# A minibinder against an arginine-rich face of a folate-pathway kinase

An arginine on a short β-strand was the landmark of this site, with the binder's helix meeting it on one side and the binder's sheet on the other. It belonged to the target, 2-amino-4-hydroxy-6-hydroxymethyldihydropteridine diphosphokinase from the Terrabacteria group. Nothing here was measured: every structure and every effect on binding was predicted.

Target sequence: MPPRRREATAFLGLGSNLGDRLAHLQDAVDLLHSRPGLRVVKLSSAYETEPVGGEHVGDEFLNLVVRVATRASPQRLLTASQAVEQALGRVRTVRWGPRTIDVDILLYDQRAVQTRRLQIPHPRLHERAFVLVPLCELAPDHPLPDGRTVAEVRDALGAAAGVEVSQLEVELPTSRNGGARA

Starting minibinder, 72 residues: LSLDSLSPDIKARLRQSGEEALEDYPDAPRDEVVITIRPLRQAKGYQWFEIAVDWGDETIIVYQAIPLEELQ

Predicted starting complex, target first:
Amino acid sequence: MPPRRREATAFLGLGSNLGDRLAHLQDAVDLLHSRPGLRVVKLSSAYETEPVGGEHVGDEFLNLVVRVATRASPQRLLTASQAVEQALGRVRTVRWGPRTIDVDILLYDQRAVQTRRLQIPHPRLHERAFVLVPLCELAPDHPLPDGRTVAEVRDALGAAAGVEVSQLEVELPTSRNGGARA
Amino acid sequence: LSLDSLSPDIKARLRQSGEEALEDYPDAPRDEVVITIRPLRQAKGYQWFEIAVDWGDETIIVYQAIPLEELQ
């Protein structure tokens, strides 16, 4: 019986509050999917959200969660996420301005990891409706280290004021080609 | 719940999770790293484990859940 490396399931939070937010999110999804050993397999709805803790110039955030399949370790997935942020952030010339895109690892399988550079589950997951609401679309029953599910953590947070489903839609890369693969 | 009752595959998966966390610590002397696995609580059909990765100067903790049906 040959050994097989297990494919991992991860959930990434994507957000943009500058310029063409839909285009930035679509570009981020496409870039993630194009990376070797990484596939975007599902998307949540996109949500309009109020900025939290920031005074930076920009619109309200457009946020969504993506489910990815990967053979990369959590640390290699972080590197990939940072590469996507950098590729899209390079079009901005303002040194300390807001980024065009944020890509955060929310969950990686059923692990909790806290290293110098990586914190999974995301440390503020339980406080953020703009993460929990879309994450719950994809993984309501996902177990968390404290013994709750994602849905239970969302419910404990209460009303999701300032998080509304957007009319803007991000598409899976495969659906844009009419199902054809190149 | 005894660590010795786990299949070699499950033990290897838990050790790998600890070893992958070391990717953020290239300076850790690999011959001094000790990985210790301890079962924690069960919740929602999962058994949780604590994976302590220690090399003297620092200890990092990884938690991982394994579905109960995989432990049988």

In the starting model, the binder's first helix lay across that arginine, Arg111, and reached target Ser73, Pro74 and Gln75. Its third strand made backbone hydrogen bonds to target Gln110 and Ala112, while its second rested against the target loop from Pro143 to Pro145. Each step mutated the baseline, meaning the best design so far, and was judged against it.

## The first helix and the proline loop

In step 1, the predicted grip of the Glu23→Leu variant on the target loosened greatly. Glu23, on the binder's first helix, had hydrogen-bonded to target Ser73 and leaned on Gln75. Leucine has no polar tip for that bond and only grazed Gln75, which suggested that this patch suited a polar partner.

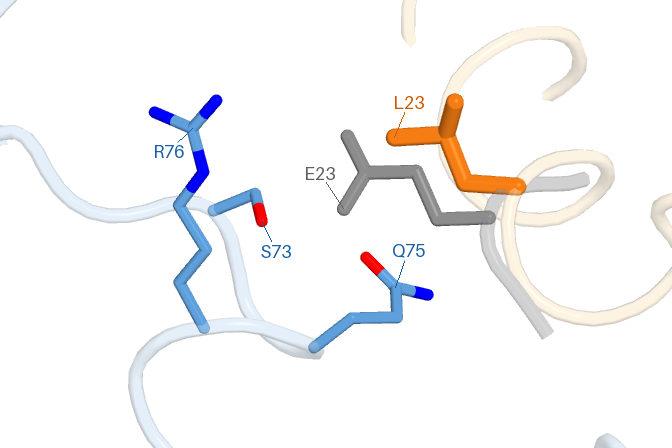
Binder Glu23→Leu, with the old side chain gray, the new one orange, and target Ser73, Gln75 and Arg76 blue. Only one of the repeated predictions is pictured each time, with dashes for its possible hydrogen bonds; the text counts only contacts that most of the models share.

Step 2 assessed Trp48→Phe together with Glu70→Asp, and modelled binding was far weaker than the baseline's. Trp48, on the binder's second strand, had covered target Pro143, Leu144 and Pro145, whereas Glu70, in a binder loop, had no lasting contact. The variant could not be placed reliably on the target. The smaller ring was the likelier culprit, though this pair could not prove it.

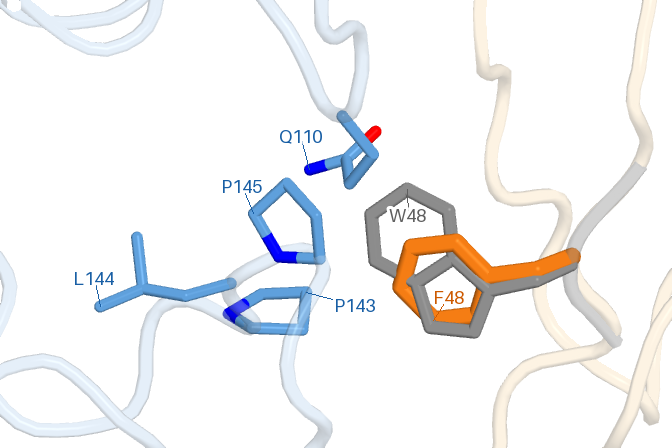
Binder Trp48→Phe, superposed on the earlier design's pose, beside target Gln110, Pro143, Leu144 and Pro145.

In step 3, the effect of Trp48→Leu alone was a large reduction in predicted binding. Again no convincing complex emerged, so there were no new contacts to read. Prolines stack well against broad aromatic faces, and probably neither leucine nor phenylalanine could replace the indole against this loop.

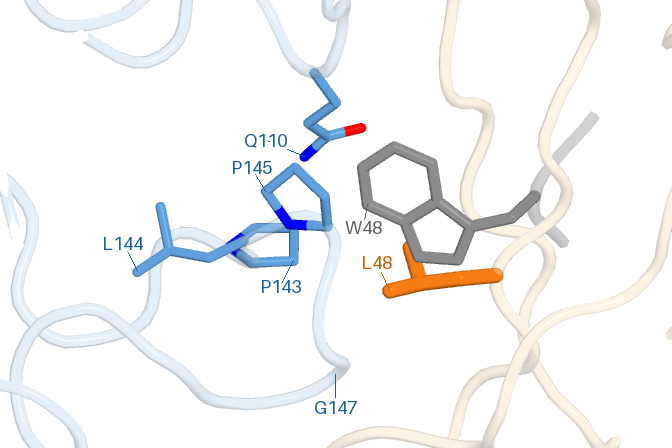
Binder Trp48→Leu with target Gln110, Pro143, Leu144, Pro145 and Gly147.

## The helix around target Arg111

Following Glu20→Asp in step 4, the binder was predicted to bind more strongly. The helix glutamate had formed a salt bridge with target Arg111 and rested on Ser73 and Pro74. Aspartate kept all of that and also paired with target Arg5, so the shorter side chain apparently held its charge where both arginines could share it. Asp20 joined the baseline.

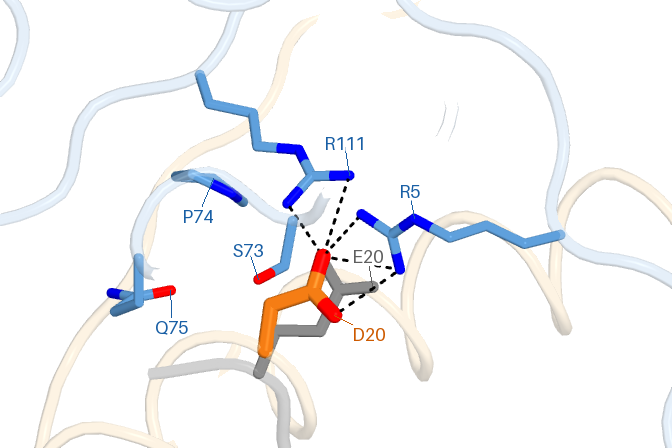
Binder Glu20→Asp among target Arg5, Ser73, Pro74, Gln75 and Arg111.

What Ala21→Leu did in step 5 was weaken computed binding. The helix alanine had just brushed target Gln75 and Thr115, and leucine added only a glancing touch on Val113. Binder Asp24 gained a hydrogen bond to target Gln75, but binder Tyr25 lost its bond to the backbone of target Arg116. The extra bulk may have nudged its neighbours without packing well itself.

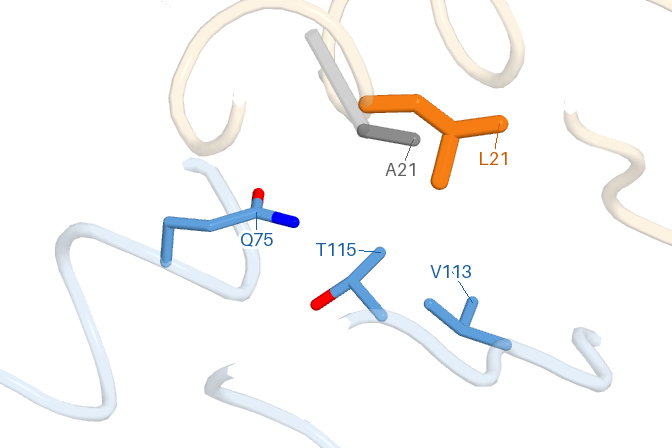
Binder Ala21→Leu near target Gln75, Val113 and Thr115.

In step 6, the modelled grip of the Ser17→Gln variant loosened. Both side chains reached from the helix to touch and hydrogen-bond with target Arg111, and binder Asp24 again picked up target Gln75, so the contacts did not explain the loss. Perhaps ordering a longer side chain cost more for the same bond.

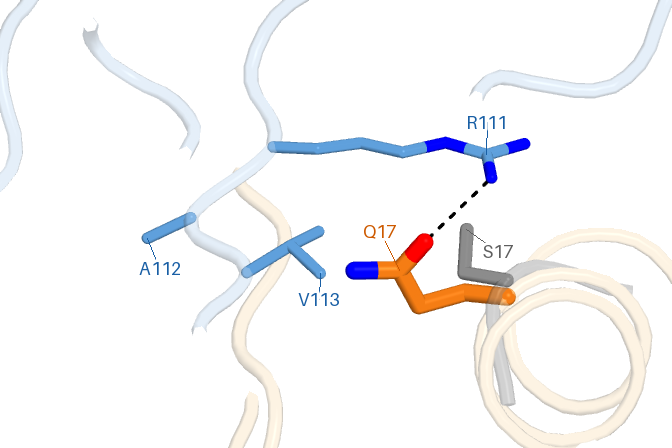
Binder Ser17→Gln beside target Arg111, Ala112 and Val113.

## Along the target strand and its flanking loops

Step 7 examined Tyr25→Asp with Val62→Met, and predicted binding fell below the baseline's. Tyr25, in the loop after the binder's helix, had lain against target Thr115 and Arg116 and bonded to the latter's backbone. Aspartate hardly reached Arg116, despite its complementary charge, while methionine on the third strand kept valine's contact with target Val113. Elsewhere, binder Asp24 gained a bond to the Arg116 backbone and binder Asp20 slipped off target Ser73. Losing the ring was a plausible cause, but neither mutation was tested alone.

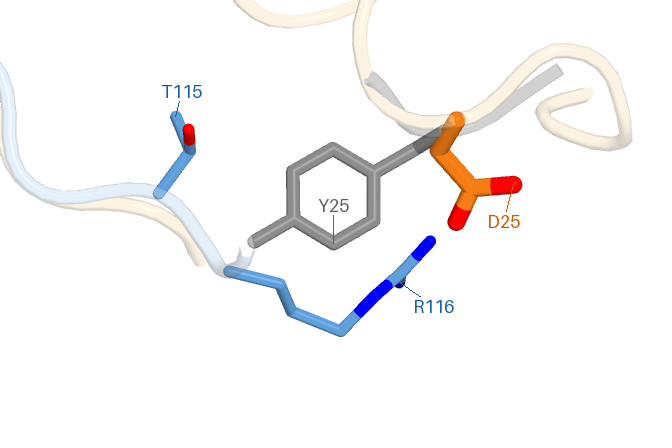
Binder Tyr25→Asp next to target Thr115 and Arg116.

The computed effect of Tyr25→Asp plus Trp48→Thr, in step 8, was a steep drop in binding. The binder gave up its aromatic cover of both target Arg116 and the proline loop, and no trustworthy arrangement of the complex remained. Given step 3, losing the tryptophan might have been enough.

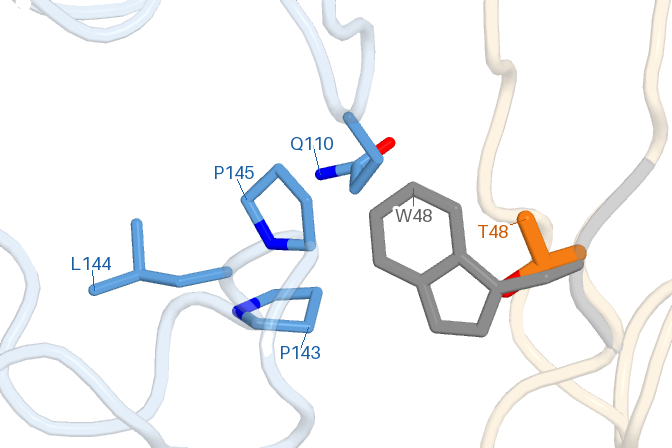
Binder Trp48→Thr, overlaid on the earlier design's pose, with target Gln110, Pro143, Leu144 and Pro145.

After Ser17→Phe and Glu23→Tyr in step 9, the binder was expected to bind far more weakly. The original helix residues had hydrogen-bonded to target Arg111 and Ser73, respectively. Large rings probably fitted these polar spots poorly, but the variant's placement was uncertain and the blame could not be divided.

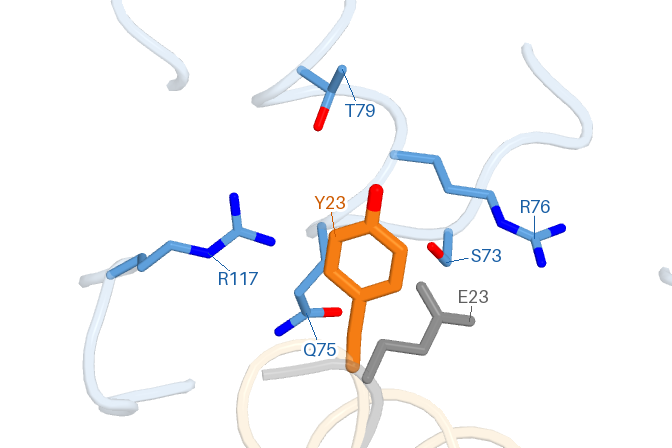
Binder Glu23→Tyr, laid onto the earlier design's pose, near target Ser73, Gln75, Arg76, Thr79 and Arg117.

What Gln64→Asn did in step 10 was leave predicted binding about where it was, and the baseline kept glutamine. Either amide on the third strand rested against target Arg111. Binder Ser17 lost its hydrogen bond to that arginine while binder Asp24 gained one to target Gln75, possibly an even trade.

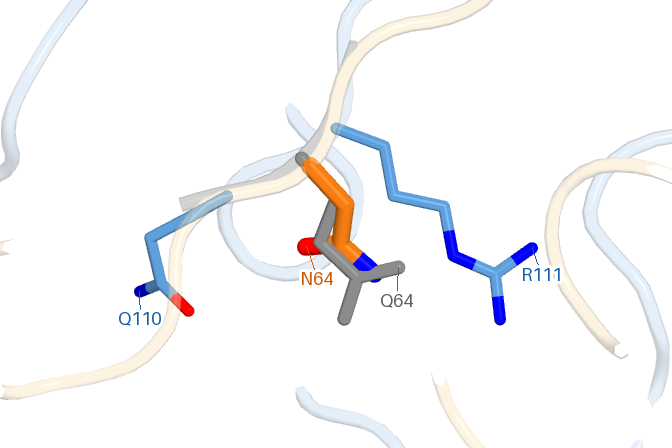
Binder Gln64→Asn beside target Gln110 and Arg111.

In step 11, the predicted grip of the variant carrying Arg13→Ala and Tyr25→Met slackened. Arg13, on the binder's helix, had pressed against target Arg6, and alanine removed the like-charge pairing along with most of the contact. Methionine found no steady hold where tyrosine had been, although binder Asp24 gained bonds to the backbone of target Arg116 and Arg117. As in step 7, suspicion fell on the missing tyrosine, without proof.

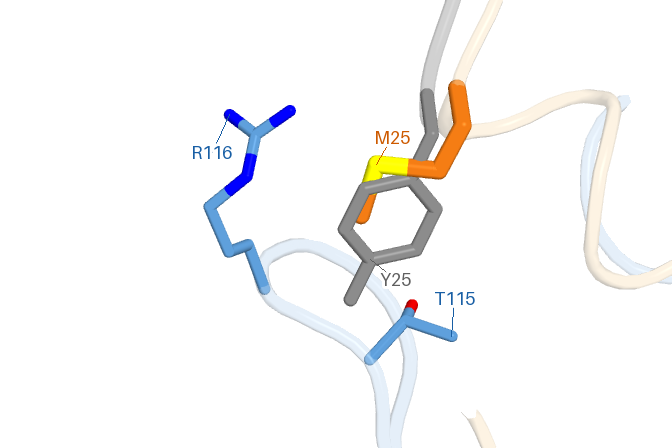
Binder Tyr25→Met with target Thr115 and Arg116.

The effect of Glu58→Asp on modelled binding, in step 12, was roughly neutral, and it was not kept. This binder loop glutamate had formed a salt bridge with target Arg116 in the starting model but only skimmed it in the current baseline. Aspartate made no consistent contact, so there seemed to have been little to lose.

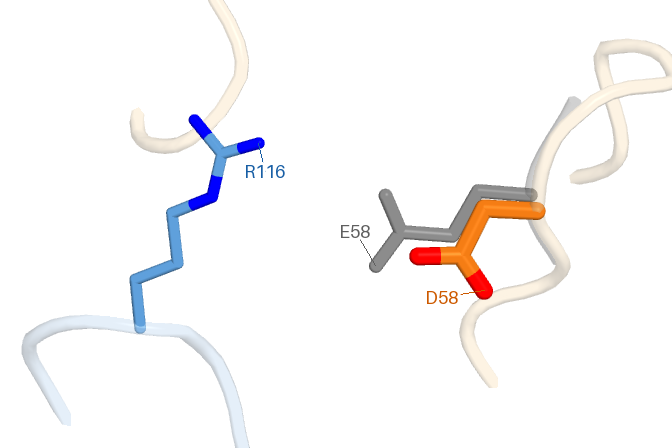
Binder Glu58→Asp and target Arg116.

Step 13 combined Glu23→Pro with Ala65→Glu, and the effect was a severe reduction in predicted binding. No credible complex was obtained. Proline could not keep glutamate's bond to target Ser73 and tends to distort helices. Ala65, on the binder's third strand, had sat against target Gln110 with their backbones hydrogen-bonded, a pairing that a larger, charged residue might have disturbed. Either mutation could have done the damage.

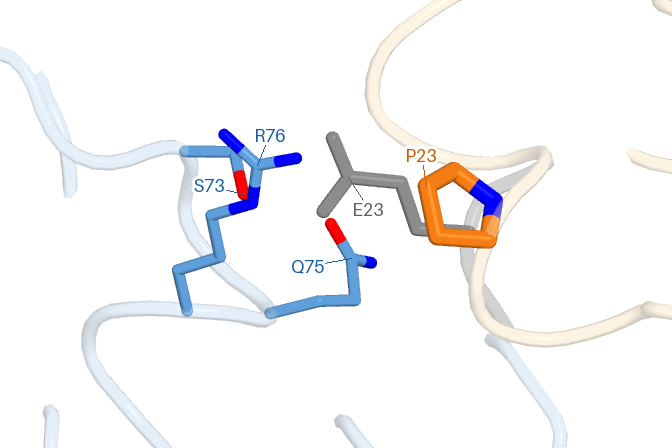
Binder Glu23→Pro, superposed on the earlier design's pose, with target Ser73, Gln75 and Arg76.

## The rim of the site and the strand pairing

Following Asp27→Glu and Arg41→Phe in step 14, the binder was predicted to hold the target more strongly. Asp27, in a binder loop, had lacked a regular partner, and the longer glutamate reached target Arg116 to form a salt bridge. On the first strand, phenylalanine exchanged arginine's hydrogen bond to the backbone of target Pro145 for packing against Gly147, where the absence of a side chain lets a ring come close. Binder Ala43 also settled on Gly147, and binder Asp24 added backbone-mediated bonds with target Arg116 and Arg117. Both mutations entered the baseline, their separate contributions unknown.

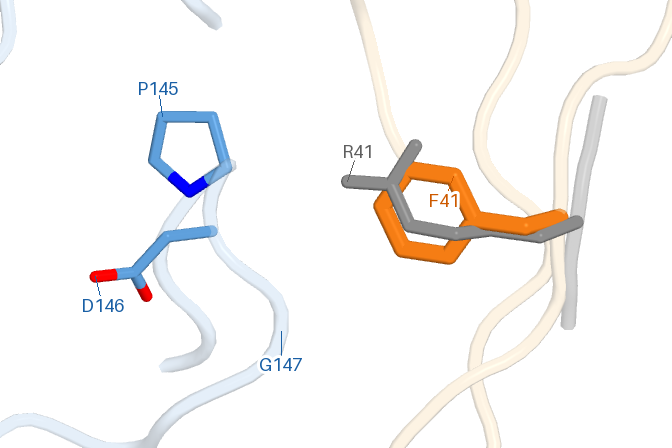
Binder Arg41→Phe by target Pro145, Asp146 and Gly147.

What Glu23→Ile and Phe41→Tyr did in step 15 was weaken computed binding. Isoleucine still leaned on target Gln75 but lost the bond to Ser73. Tyrosine bonded to the backbone of target Pro145 instead of lying on Gly147, and the contacts that binder Ala43 and Asp24 had gained in step 14 disappeared. New contacts from binder Gln16 to target Arg5, and from Asp24 to Gln75, apparently did not compensate. Step 1 made position 23 suspect, without clearing the tyrosine.

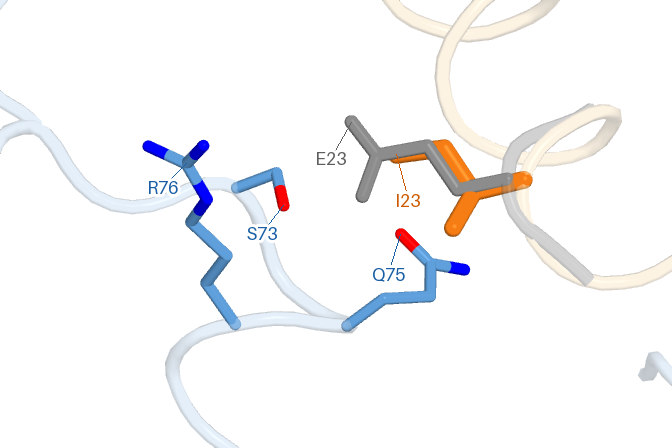
Binder Glu23→Ile near target Ser73, Gln75 and Arg76.

In step 16, the modelled grip of the Arg13→Pro variant neither tightened nor loosened appreciably, so arginine stayed. Proline scarcely met target Arg6, and binder Asp24 swapped its bonds with target Arg116 and Arg117 for one to Gln75. Relief of charge repulsion may have offset the lost packing and any strain in the helix.

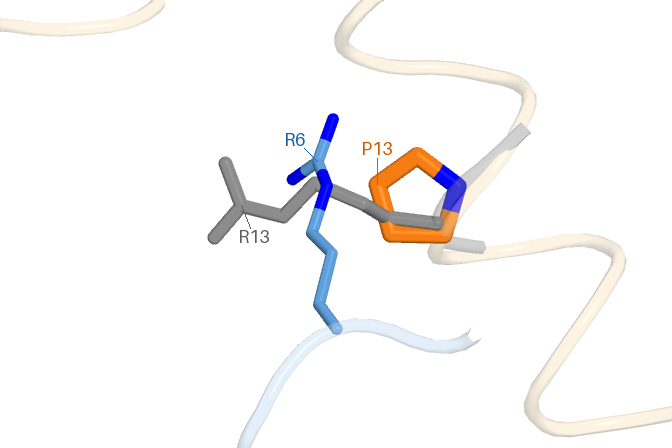
Binder Arg13→Pro and target Arg6.

Step 17 assessed Tyr63→Ala, whose predicted binding was stronger than the baseline's. Alanine kept the third strand's backbone hydrogen bond to target Ala112 but gave up the ring's packing on it. Binder Val62 lost touch with target Val113, and binder Asp24 made the same swap as in step 16. These contacts did not account for the gain, though they suggested that the pairing did not need the ring. The mutation was kept.

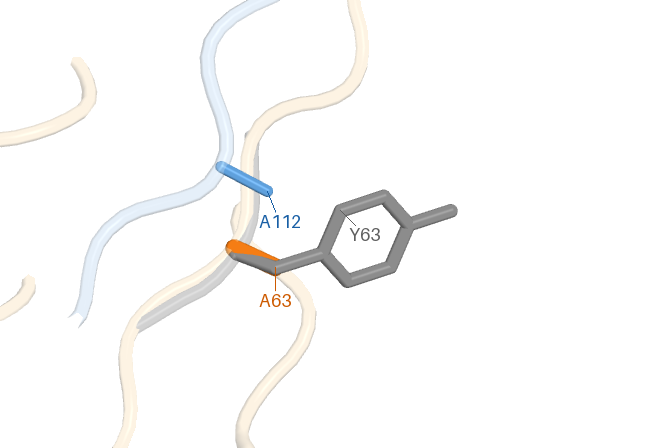
Binder Tyr63→Ala beside target Ala112.

## The whole interface

The best design carried Glu20→Asp, Asp27→Glu, Arg41→Phe and Tyr63→Ala. It was predicted to bind far better than the start, and its interface was modelled with confidence.

Final sequence: LSLDSLSPDIKARLRQSGEDALEDYPEAPRDEVVITIRPLFQAKGYQWFEIAVDWGDETIIVAQAIPLEELQ

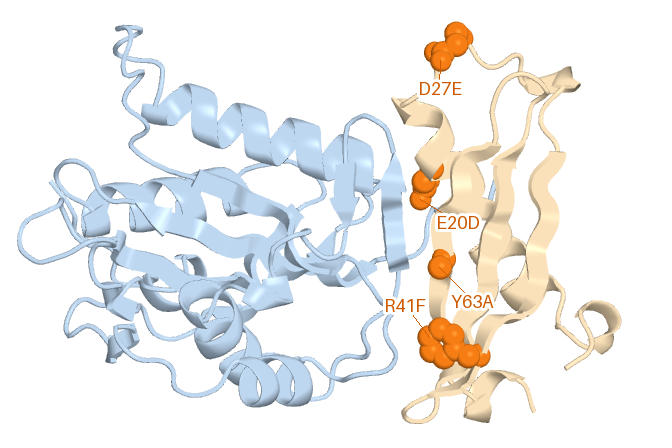
The whole final complex, with the target pale blue, the binder pale orange and side chains that differ from the start as orange spheres.

The predictions favored an acidic binder face against this target's arginines and polar residues: aspartate at 20 between target Arg5 and Arg111, glutamate at 23 for Ser73 and, less certainly, glutamate at 27 for Arg116. They also favored aromatic cover on the target's loops, most clearly binder Trp48 over Pro143 to Pro145. Binder Tyr25 and Phe41 were supported only by paired mutations. Along the binder's third strand, alanines at 63 and 65 sufficed for backbone pairing, while positions 13, 58 and 64 tolerated the single mutations tried.

On the binder, the models argued against shrinking Trp48, replacing the carboxylate at 23, enlarging Ser17 or Ala21 and, probably, giving up the ring at 25.